A protein surface that mixes oily and charged groups sets a binder two tasks at once: to cover the nonpolar side chains closely, and to leave the neighboring polar groups with partners or with water. The site considered here, on a eukaryotic peptidyl-prolyl cis-trans isomerase, posed this problem with methionine, leucine and aromatic rings lying among glutamines, lysines and exposed backbone. The binder was a nanobody of 124 residues. All structures and outcomes described below were computed, and none was measured.

Target sequence: MFGPTATASHVLVKDRARAEALKAEIEADVAGGAPLRAKFARVAEQHSTCPSAKKGGELGAFKPGQMVKEFDAVVFSGEIGAVLGPVDTQFGSHLILVTDREEAKK

Starting nanobody sequence: EVQLVESGGGLVRAGGSLRLSCAASLRVFADNNKVVGWFRQDPGKEREFVAAIILKTGAASYPDSVKGRFTISKDNARNAVYLQMNNLKPEDTAVYYCAVDKGFRTAAKFYDYWGQGTQVTVSS

Computed backbone of the complex, before any changes:
């Protein structure tokens, strides 16, 4: 029996106001026709303080409990293909993009 | 080749303090695009997340079991990362490992490089 799995990317910045500004930028560009995944990745490369910035913010696949709890809660309940957040953690403020989520198999 | 060496473990009474050090054999911590984590392990169990620090920003995270008692920090001058452990409890008895990750994760499977471990024993 396997638990659920999610695939996500994120942008980590120092404070919530910066995260909110970047979210608005991404959403405005996407509304104007920019591809969401490409725009999110570019913002991560330019602004994220996490090492994953080098890979467009990609964190790969993970299961519940493999990230800090505030992050996990959003990833496993949030809308796939939307810019989620800002989510505050002990590391700072996150924007999150869930690209895939698989439910538990029996 | 990256080698990490933990030190500072030992025997301490409950309520006491220890400071663990994680030193790199190479300039691993000079490239601040890394996360350093501390984990602990009882025999026969998986390694349990204890603390992590993003080297670029100094931001740190802890599980509830140690939050407020443990502090992870970096020392750029010594190319080292520390774990200050206060108000130690018998439940903190374990082998403690430092490890390096290229992401922002709390599960041990994501960490690429590991030290040999240092024993911490907390007597009641």

Residues were numbered sequentially along each chain, without an antibody numbering scheme. In the starting model, the nanobody's third binding loop, CDR3, placed F104 in a largely hydrophobic pocket and continued along the target's Q66, M67 and V68. CDR2 gathered around target Q90 and F91, CDR1 rested against target P51 and K54, and framework D64 formed a salt bridge with target K69. Each mutant was built on, and compared with, the best design so far, called the baseline. Every substitution was in the nanobody.

A52S ranked far lower than the starting baseline. This CDR2 alanine had only grazed the ring of target F91, and the mutant could not be placed on the target with confidence. Serine adds a hydroxyl that may have lacked a partner beside the ring, although so faint a contact hardly explained so large a loss.

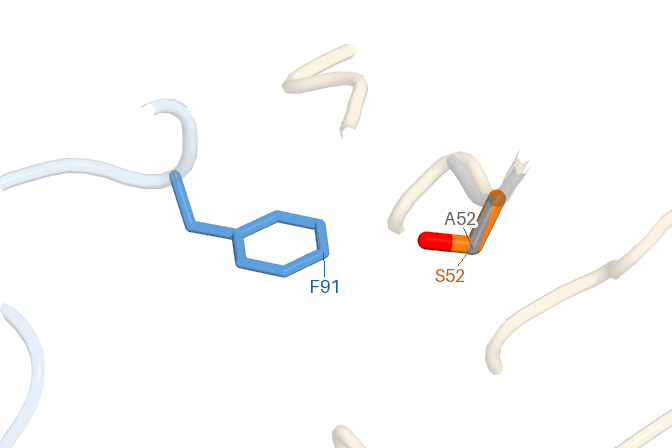
A52S beside target F91, with the mutant laid onto the baseline pose; in the close-ups the old side chain is gray, the new one orange and the target's residues blue. Dashes in these pictures mark polar contacts in a single prediction; the discussion ignores those that don't recur across predictions.

A60L+A107Q was predicted to be severely damaging. A60, in CDR2, had lain at the edge of target Q90 and F91, while A107, in CDR3, had rested against target Q66. No reliable complex emerged. Both substitutions enlarged a small side chain, so crowding was plausible, but neither could be singled out.

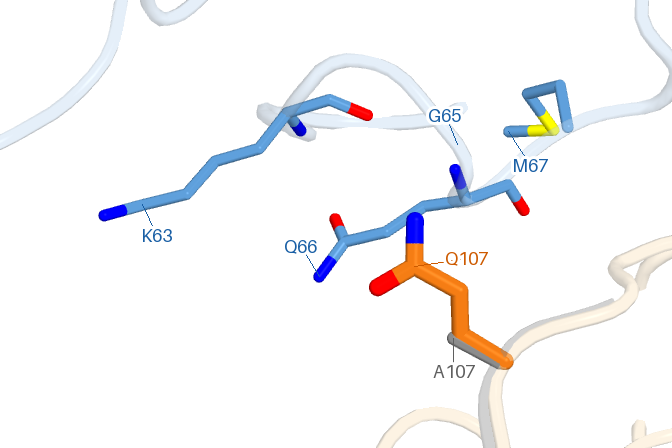
A107Q near target K63, G65, Q66 and M67, with the mutant superposed on the baseline pose.

With A52H, predicted binding was much weaker. An imidazole replaced the methyl group that had skimmed target F91, and the binding arrangement became uncertain. Since small serine and bulky histidine had both fared badly, size alone seemed insufficient as an explanation; the position may have needed to be both compact and nonpolar.

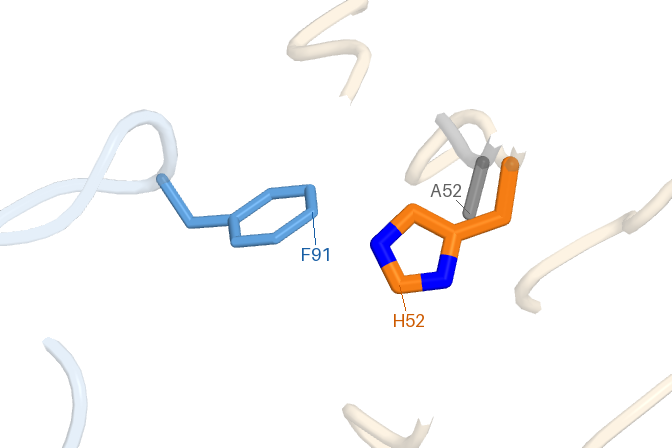
A52H beside target F91.

F104Y ranked far worse. The CDR3 phenylalanine had sat among target H10, C50, L59, M67, V68, F71, F91 and H94, and the tyrosine mutant yielded no dependable model of binding. The added hydroxyl both lengthens the side chain and needs a hydrogen-bond partner, either of which could be costly in such a pocket.

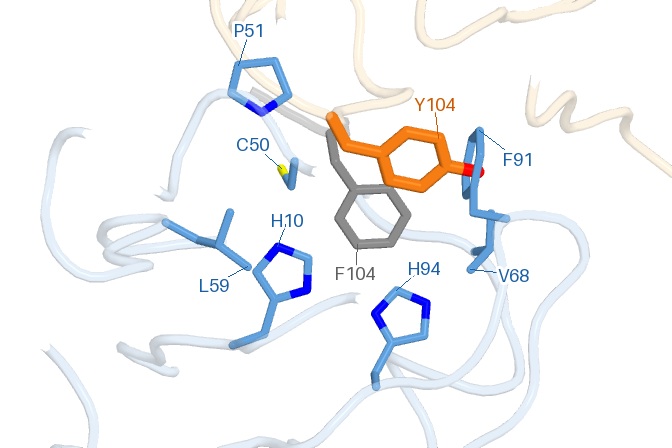
F104Y among target H10, C50, P51, L59, V68, F91 and H94, with the mutant overlaid on the baseline pose.

K34L+F104V also fell far below the baseline in rank. K34, in CDR1, had made only marginal contact with target P51, whereas F104 had filled the pocket. The mutant's placement was unresolved. Valine, short and branched close to the backbone, may have reached too little of the pocket, but the loss of the lysine could also have contributed.

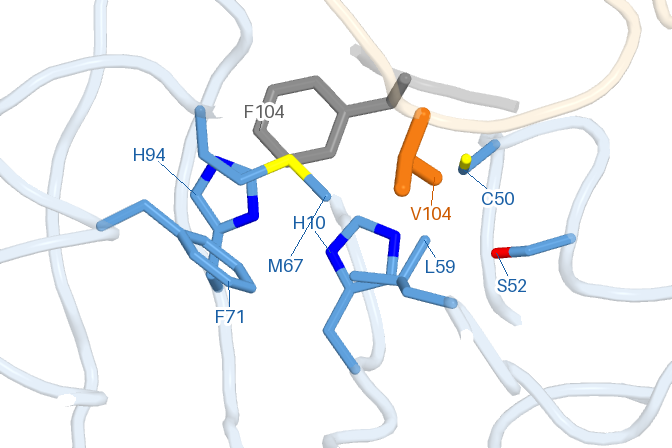
F104V with target H10, C50, S52, L59, M67, F71 and H94, the mutant being laid onto the baseline pose.

For R105Y, the prediction was much weaker binding. The CDR3 arginine had lain against target M67, and the tyrosine mutant found no convincing position on the target. Aromatic rings often pair well with methionine, but a broad, rigid ring may have been unable to follow the path of a flexible chain here.

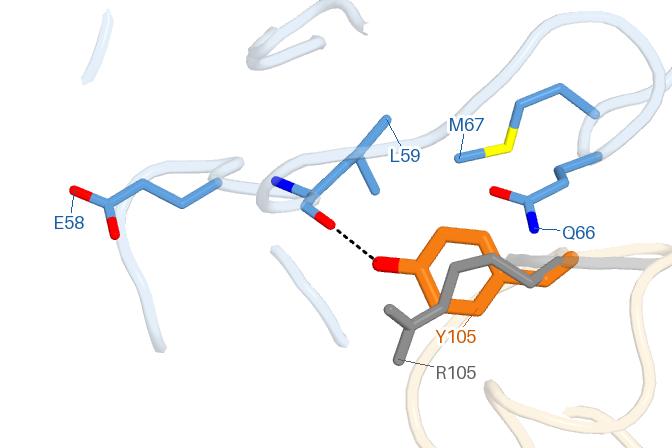
R105Y near target E58, L59, Q66 and M67.

S61Q was predicted to do heavy damage. The CDR2 serine had hydrogen-bonded to target Q90 while touching both Q90 and F91, and its replacement left the complex poorly defined. Glutamine can also form hydrogen bonds, but it carries its polar group farther from the backbone, perhaps too far for this close approach.

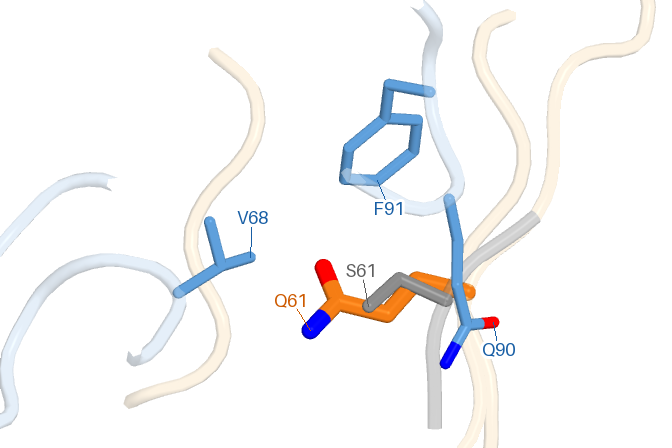
S61Q near target V68, Q90 and F91.

N33M+T106A ranked much lower. N33, in CDR1, had touched target P51 and K54. T106, in CDR3, had made hydrogen bonds to the backbone of target Q66, one through its own backbone, and had leaned on V68. The mutant gave no trustworthy structure. Alanine would have offered V68 less surface, though its effect could not be separated from that of the methionine.

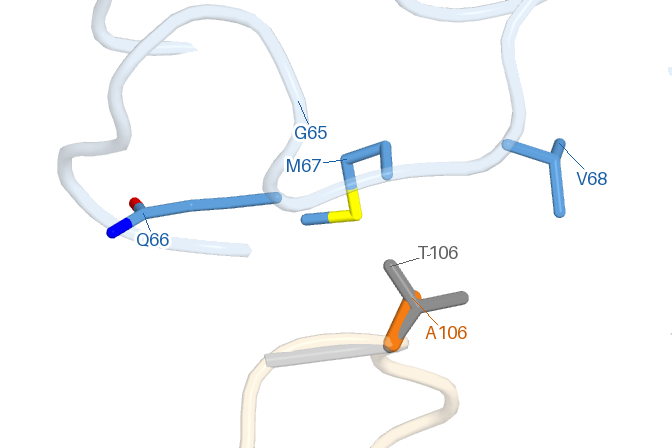
T106A along target G65, Q66, M67 and V68, with the mutant superposed on the baseline pose.

K102I ranked lower than the baseline. This CDR3 lysine had only brushed target P51 and S52, and the isoleucine mutant could not be positioned reliably. Removing a positive charge near a lysine-bearing target helix was evidently not enough to help; a branched hydrocarbon may have had little to gain in these fairly polar surroundings.

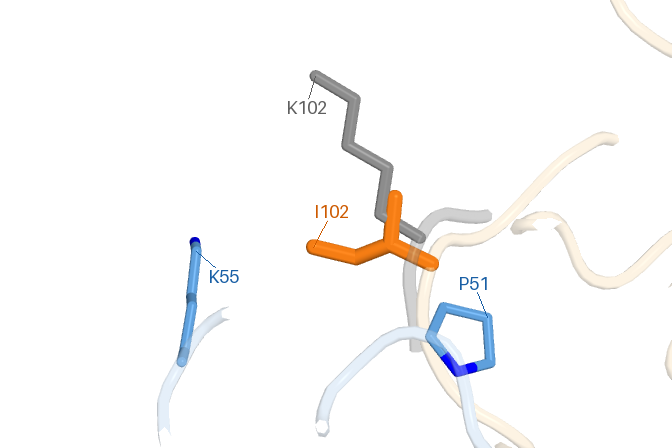
K102I near target P51 and K55.

Predicted binding was weaker with K109N. The lysine, also in CDR3, had been in glancing contact with target Q66, and the mode of binding with asparagine was unclear. The contacts did not account for this decline.

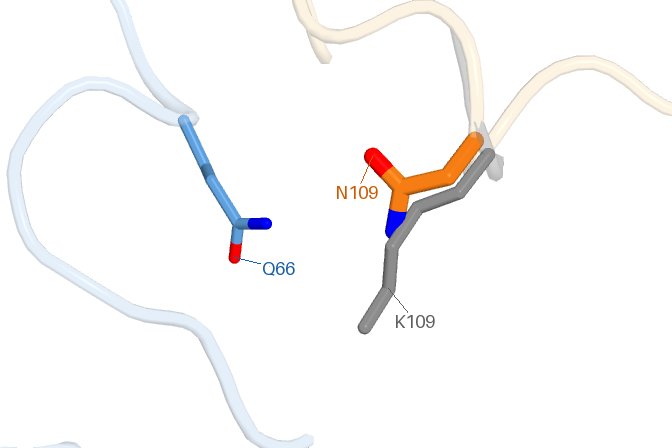
K109N beside target Q66.

K102E+F104L ranked higher and became the new baseline. Where K102 had scarcely reached target P51 and S52, E102 formed a salt bridge with target K54. L104 kept contact with target C50 and F91 but gave up the rest of the phenylalanine's broad reach. Elsewhere, nanobody K67 gained contact with target Q90, and nanobody N33 lost its contact with K54.

Charge pairing offered a reasonable explanation, consistent with the poorer showing of uncharged isoleucine at 102. Leucine, longer than valine and lacking tyrosine's hydroxyl, may have occupied the pocket adequately. Because the substitutions came together, neither could be given the credit, and leucine was not shown to be preferable to phenylalanine.

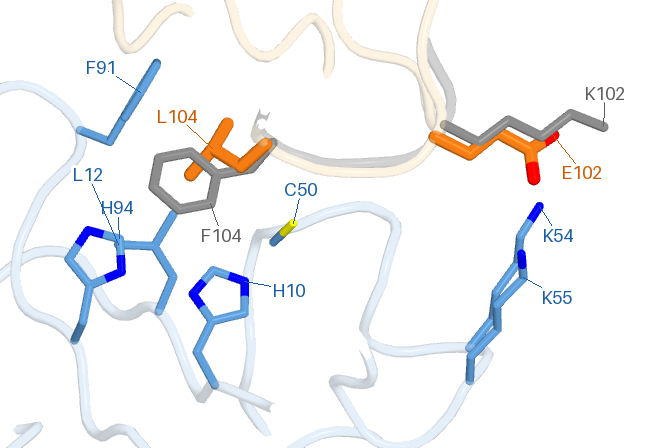
K102E+F104L with target H10, L12, C50, K54, K55, F91 and H94.

I54T+T57S ranked far worse than this new baseline. In CDR2, I54 had pressed against target F91 and T57 against target T49; the mutant's contacts could not be established. Each substitution removed nonpolar surface, and the first also brought a hydroxyl toward the aromatic ring. Either or both may have loosened the fit.

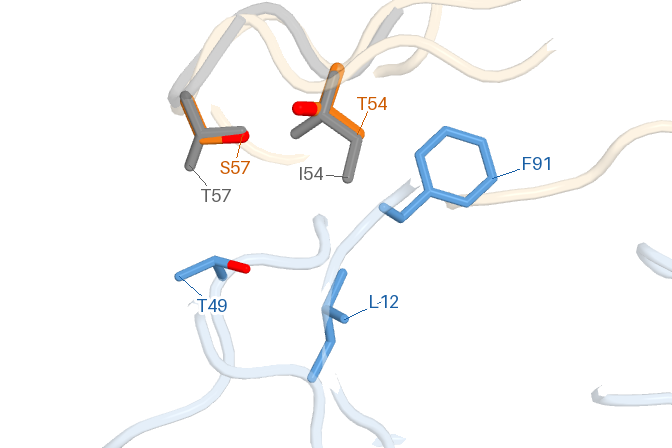
I54T+T57S near target L12, T49 and F91, with the mutant overlaid on the baseline pose.

F110L made predicted binding far weaker. The CDR3 phenylalanine had rested against target Q66, and with leucine no secure arrangement was found. A flat ring may have covered the glutamine better, or helped to hold CDR3 in shape. The exchange that had been accommodated at 104, in company with K102E, did not transfer to this position.

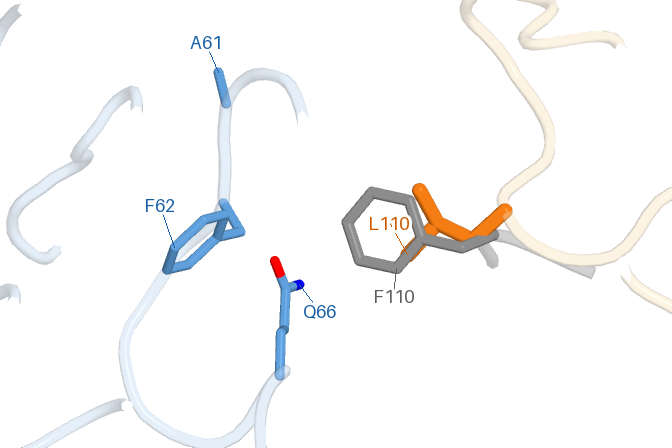
F110L near target A61, F62 and Q66, with the mutant laid onto the baseline pose.

G103Y ranked much worse. The CDR3 glycine had made only faint contact with target C50 and L59, whereas tyrosine lay against S52, K55 and L59 and hydrogen-bonded to K55. At the same time, nanobody R105 lost the hydrogen bond it made in this baseline to the backbone of target L59, and nanobody T106 lost contact with target V68. The ring appeared to gain its contacts by disturbing the rest of the loop, which may have relied on glycine's small size or backbone freedom.

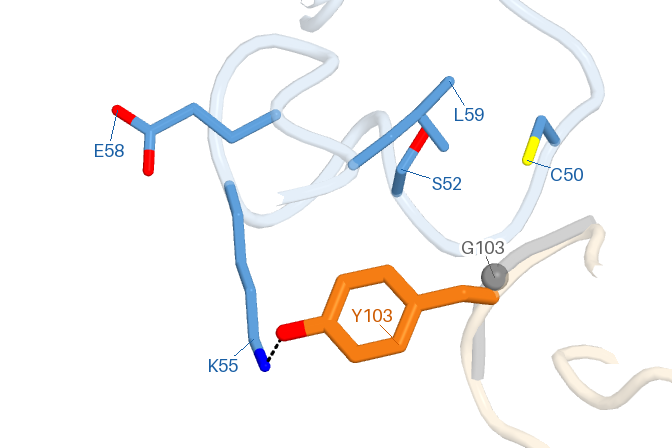
G103Y among target C50, S52, K55, E58 and L59.

S61R was predicted to be highly damaging. Arginine replaced the serine that had hydrogen-bonded to target Q90 and touched F91, and no well-supported complex resulted. Together with the earlier glutamine mutant, this suggested that the position had little room for a long side chain, whether neutral or charged.

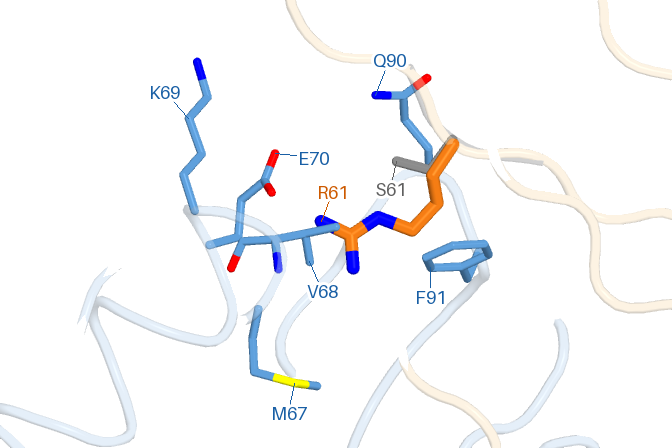
S61R near target M67, V68, K69, E70, Q90 and F91, with the mutant superposed on the baseline pose.

N33F dropped far in rank. In this baseline the CDR1 asparagine touched target P51, and the phenylalanine mutant could not be located on the target with any assurance. Although aromatic rings often stack on proline, neither larger hydrophobic residue tried here had helped, the methionine admittedly within a double mutant. A compact polar group may have suited the position better.

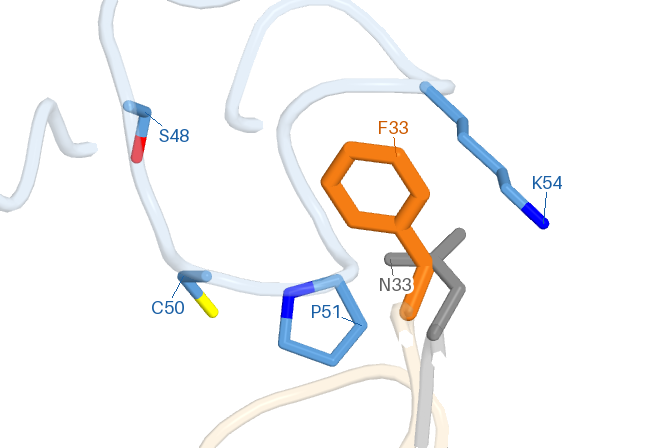
N33F near target S48, C50, P51 and K54.

With V35T, the modelled binding weakened sharply. The CDR1 valine had also lain against target P51, and the mutant's orientation remained in doubt. Threonine has nearly the shape of valine, with a hydroxyl in place of one methyl group, so the result pointed to a need for nonpolar character, either against the proline or within the nanobody itself.

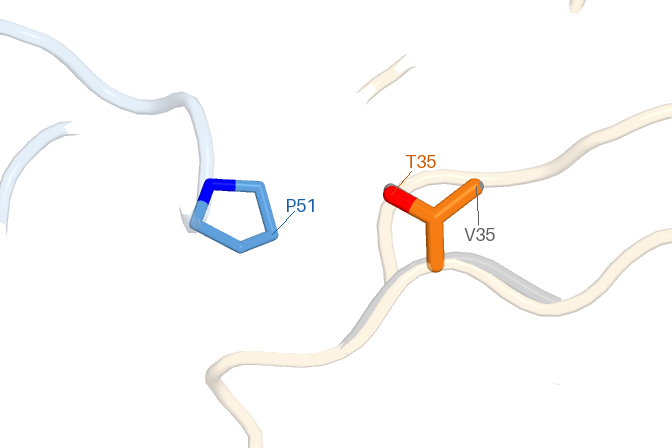
V35T beside target P51.

T106I was predicted to be advantageous and was carried forward into the baseline. T106 had been hydrogen-bonded to the backbone of target G65, paired backbone to backbone with Q66, and in contact with V68. Isoleucine gave up the bond to G65, kept the backbone pairing and spread across Q66, M67 and V68. It preserves threonine's branching, which suits an extended backbone, and its added hydrocarbon surface presumably outweighed the lost bond. The poor rank of the earlier alanine-containing mutant was consistent with this reading.

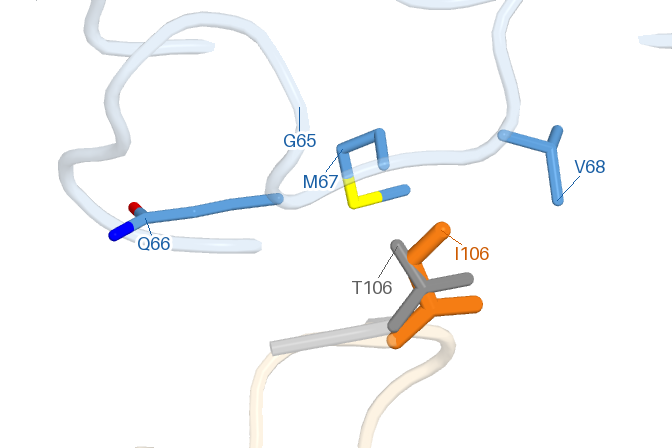
T106I along target G65, Q66, M67 and V68.

R105M ranked better still and replaced the baseline. Arginine had touched target M67 and hydrogen-bonded to the backbone of L59; methionine surrendered that bond and settled against L59, F62 and M67. Nanobody T57 also gained contact with target K14, and the contact of nanobody L104 with target C50 was renewed. Methionine is slender and flexible like arginine but uncharged, which probably let it fit this hydrophobic patch where the rigid tyrosine had fared badly.

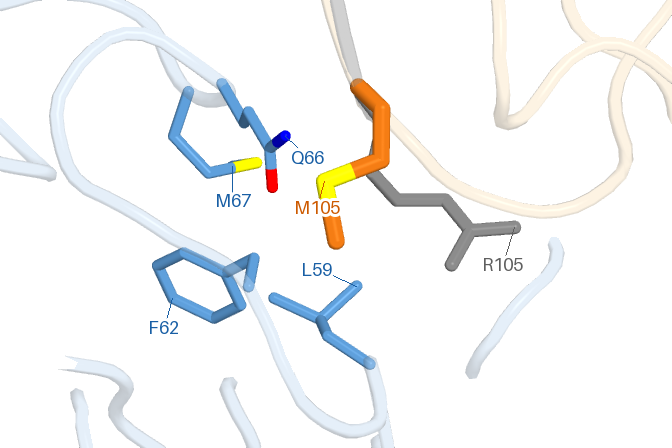
R105M with target L59, F62, Q66 and M67.

The best design overall thus carried K102E+F104L+R105M+T106I, all in CDR3. It ranked far higher than the starting nanobody, and its interface was predicted with confidence.

Final nanobody sequence: EVQLVESGGGLVRAGGSLRLSCAASLRVFADNNKVVGWFRQDPGKEREFVAAIILKTGAASYPDSVKGRFTISKDNARNAVYLQMNNLKPEDTAVYYCAVDEGLMIAAKFYDYWGQGTQVTVSS

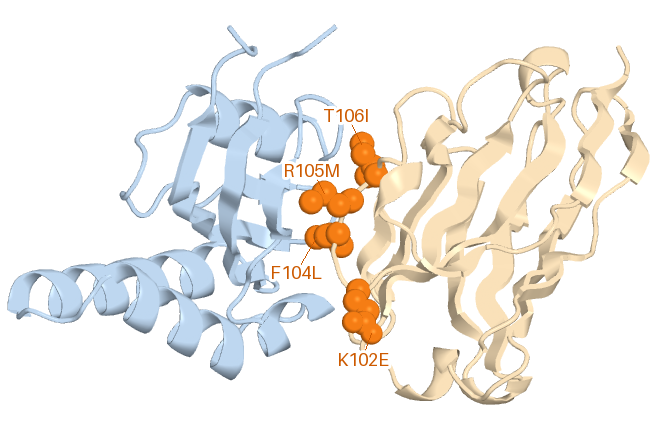
The final complex, with the target in pale blue, the nanobody in pale orange and the side chains that differ from the start as orange spheres.

For this target, the predictions favored a CDR3 with an acidic residue followed closely by a hydrophobic run. Glutamate at nanobody position 102 paired with target K54 and, in the final model, made a backbone hydrogen bond with S52. Glycine suited 103, and leucine served at 104 against target C50 and F91, though it was tested only alongside the glutamate. Position 105 did best with a flexible nonpolar chain against target L59, F62 and M67, and 106 with a branched one over Q66, M67 and V68, its backbone still bonded to Q66. Nanobody A107 and F110 completed the cover of Q66.

Outside CDR3, the predictions favored keeping the original side chains: A52, I54 and A59 around target F91, the short S61 hydrogen-bonded to Q90, T57 against K14 and T49, and N33 and nonpolar V35 against P51. The framework added a backbone hydrogen bond from Y62 to target Q90, a contact from K67 to the same glutamine, and the salt bridge from D64 to target K69, none of which was tested by substitution. The changes to avoid were added hydroxyls at 35, 52 and 104, long side chains at 61, bulky rings at 33, 52, 103 and 105, and loss of the ring at 110 or the lysine at 109. Extra nonpolar surface was favored where it met the target's hydrophobic patch and left the loop's backbone pairing intact.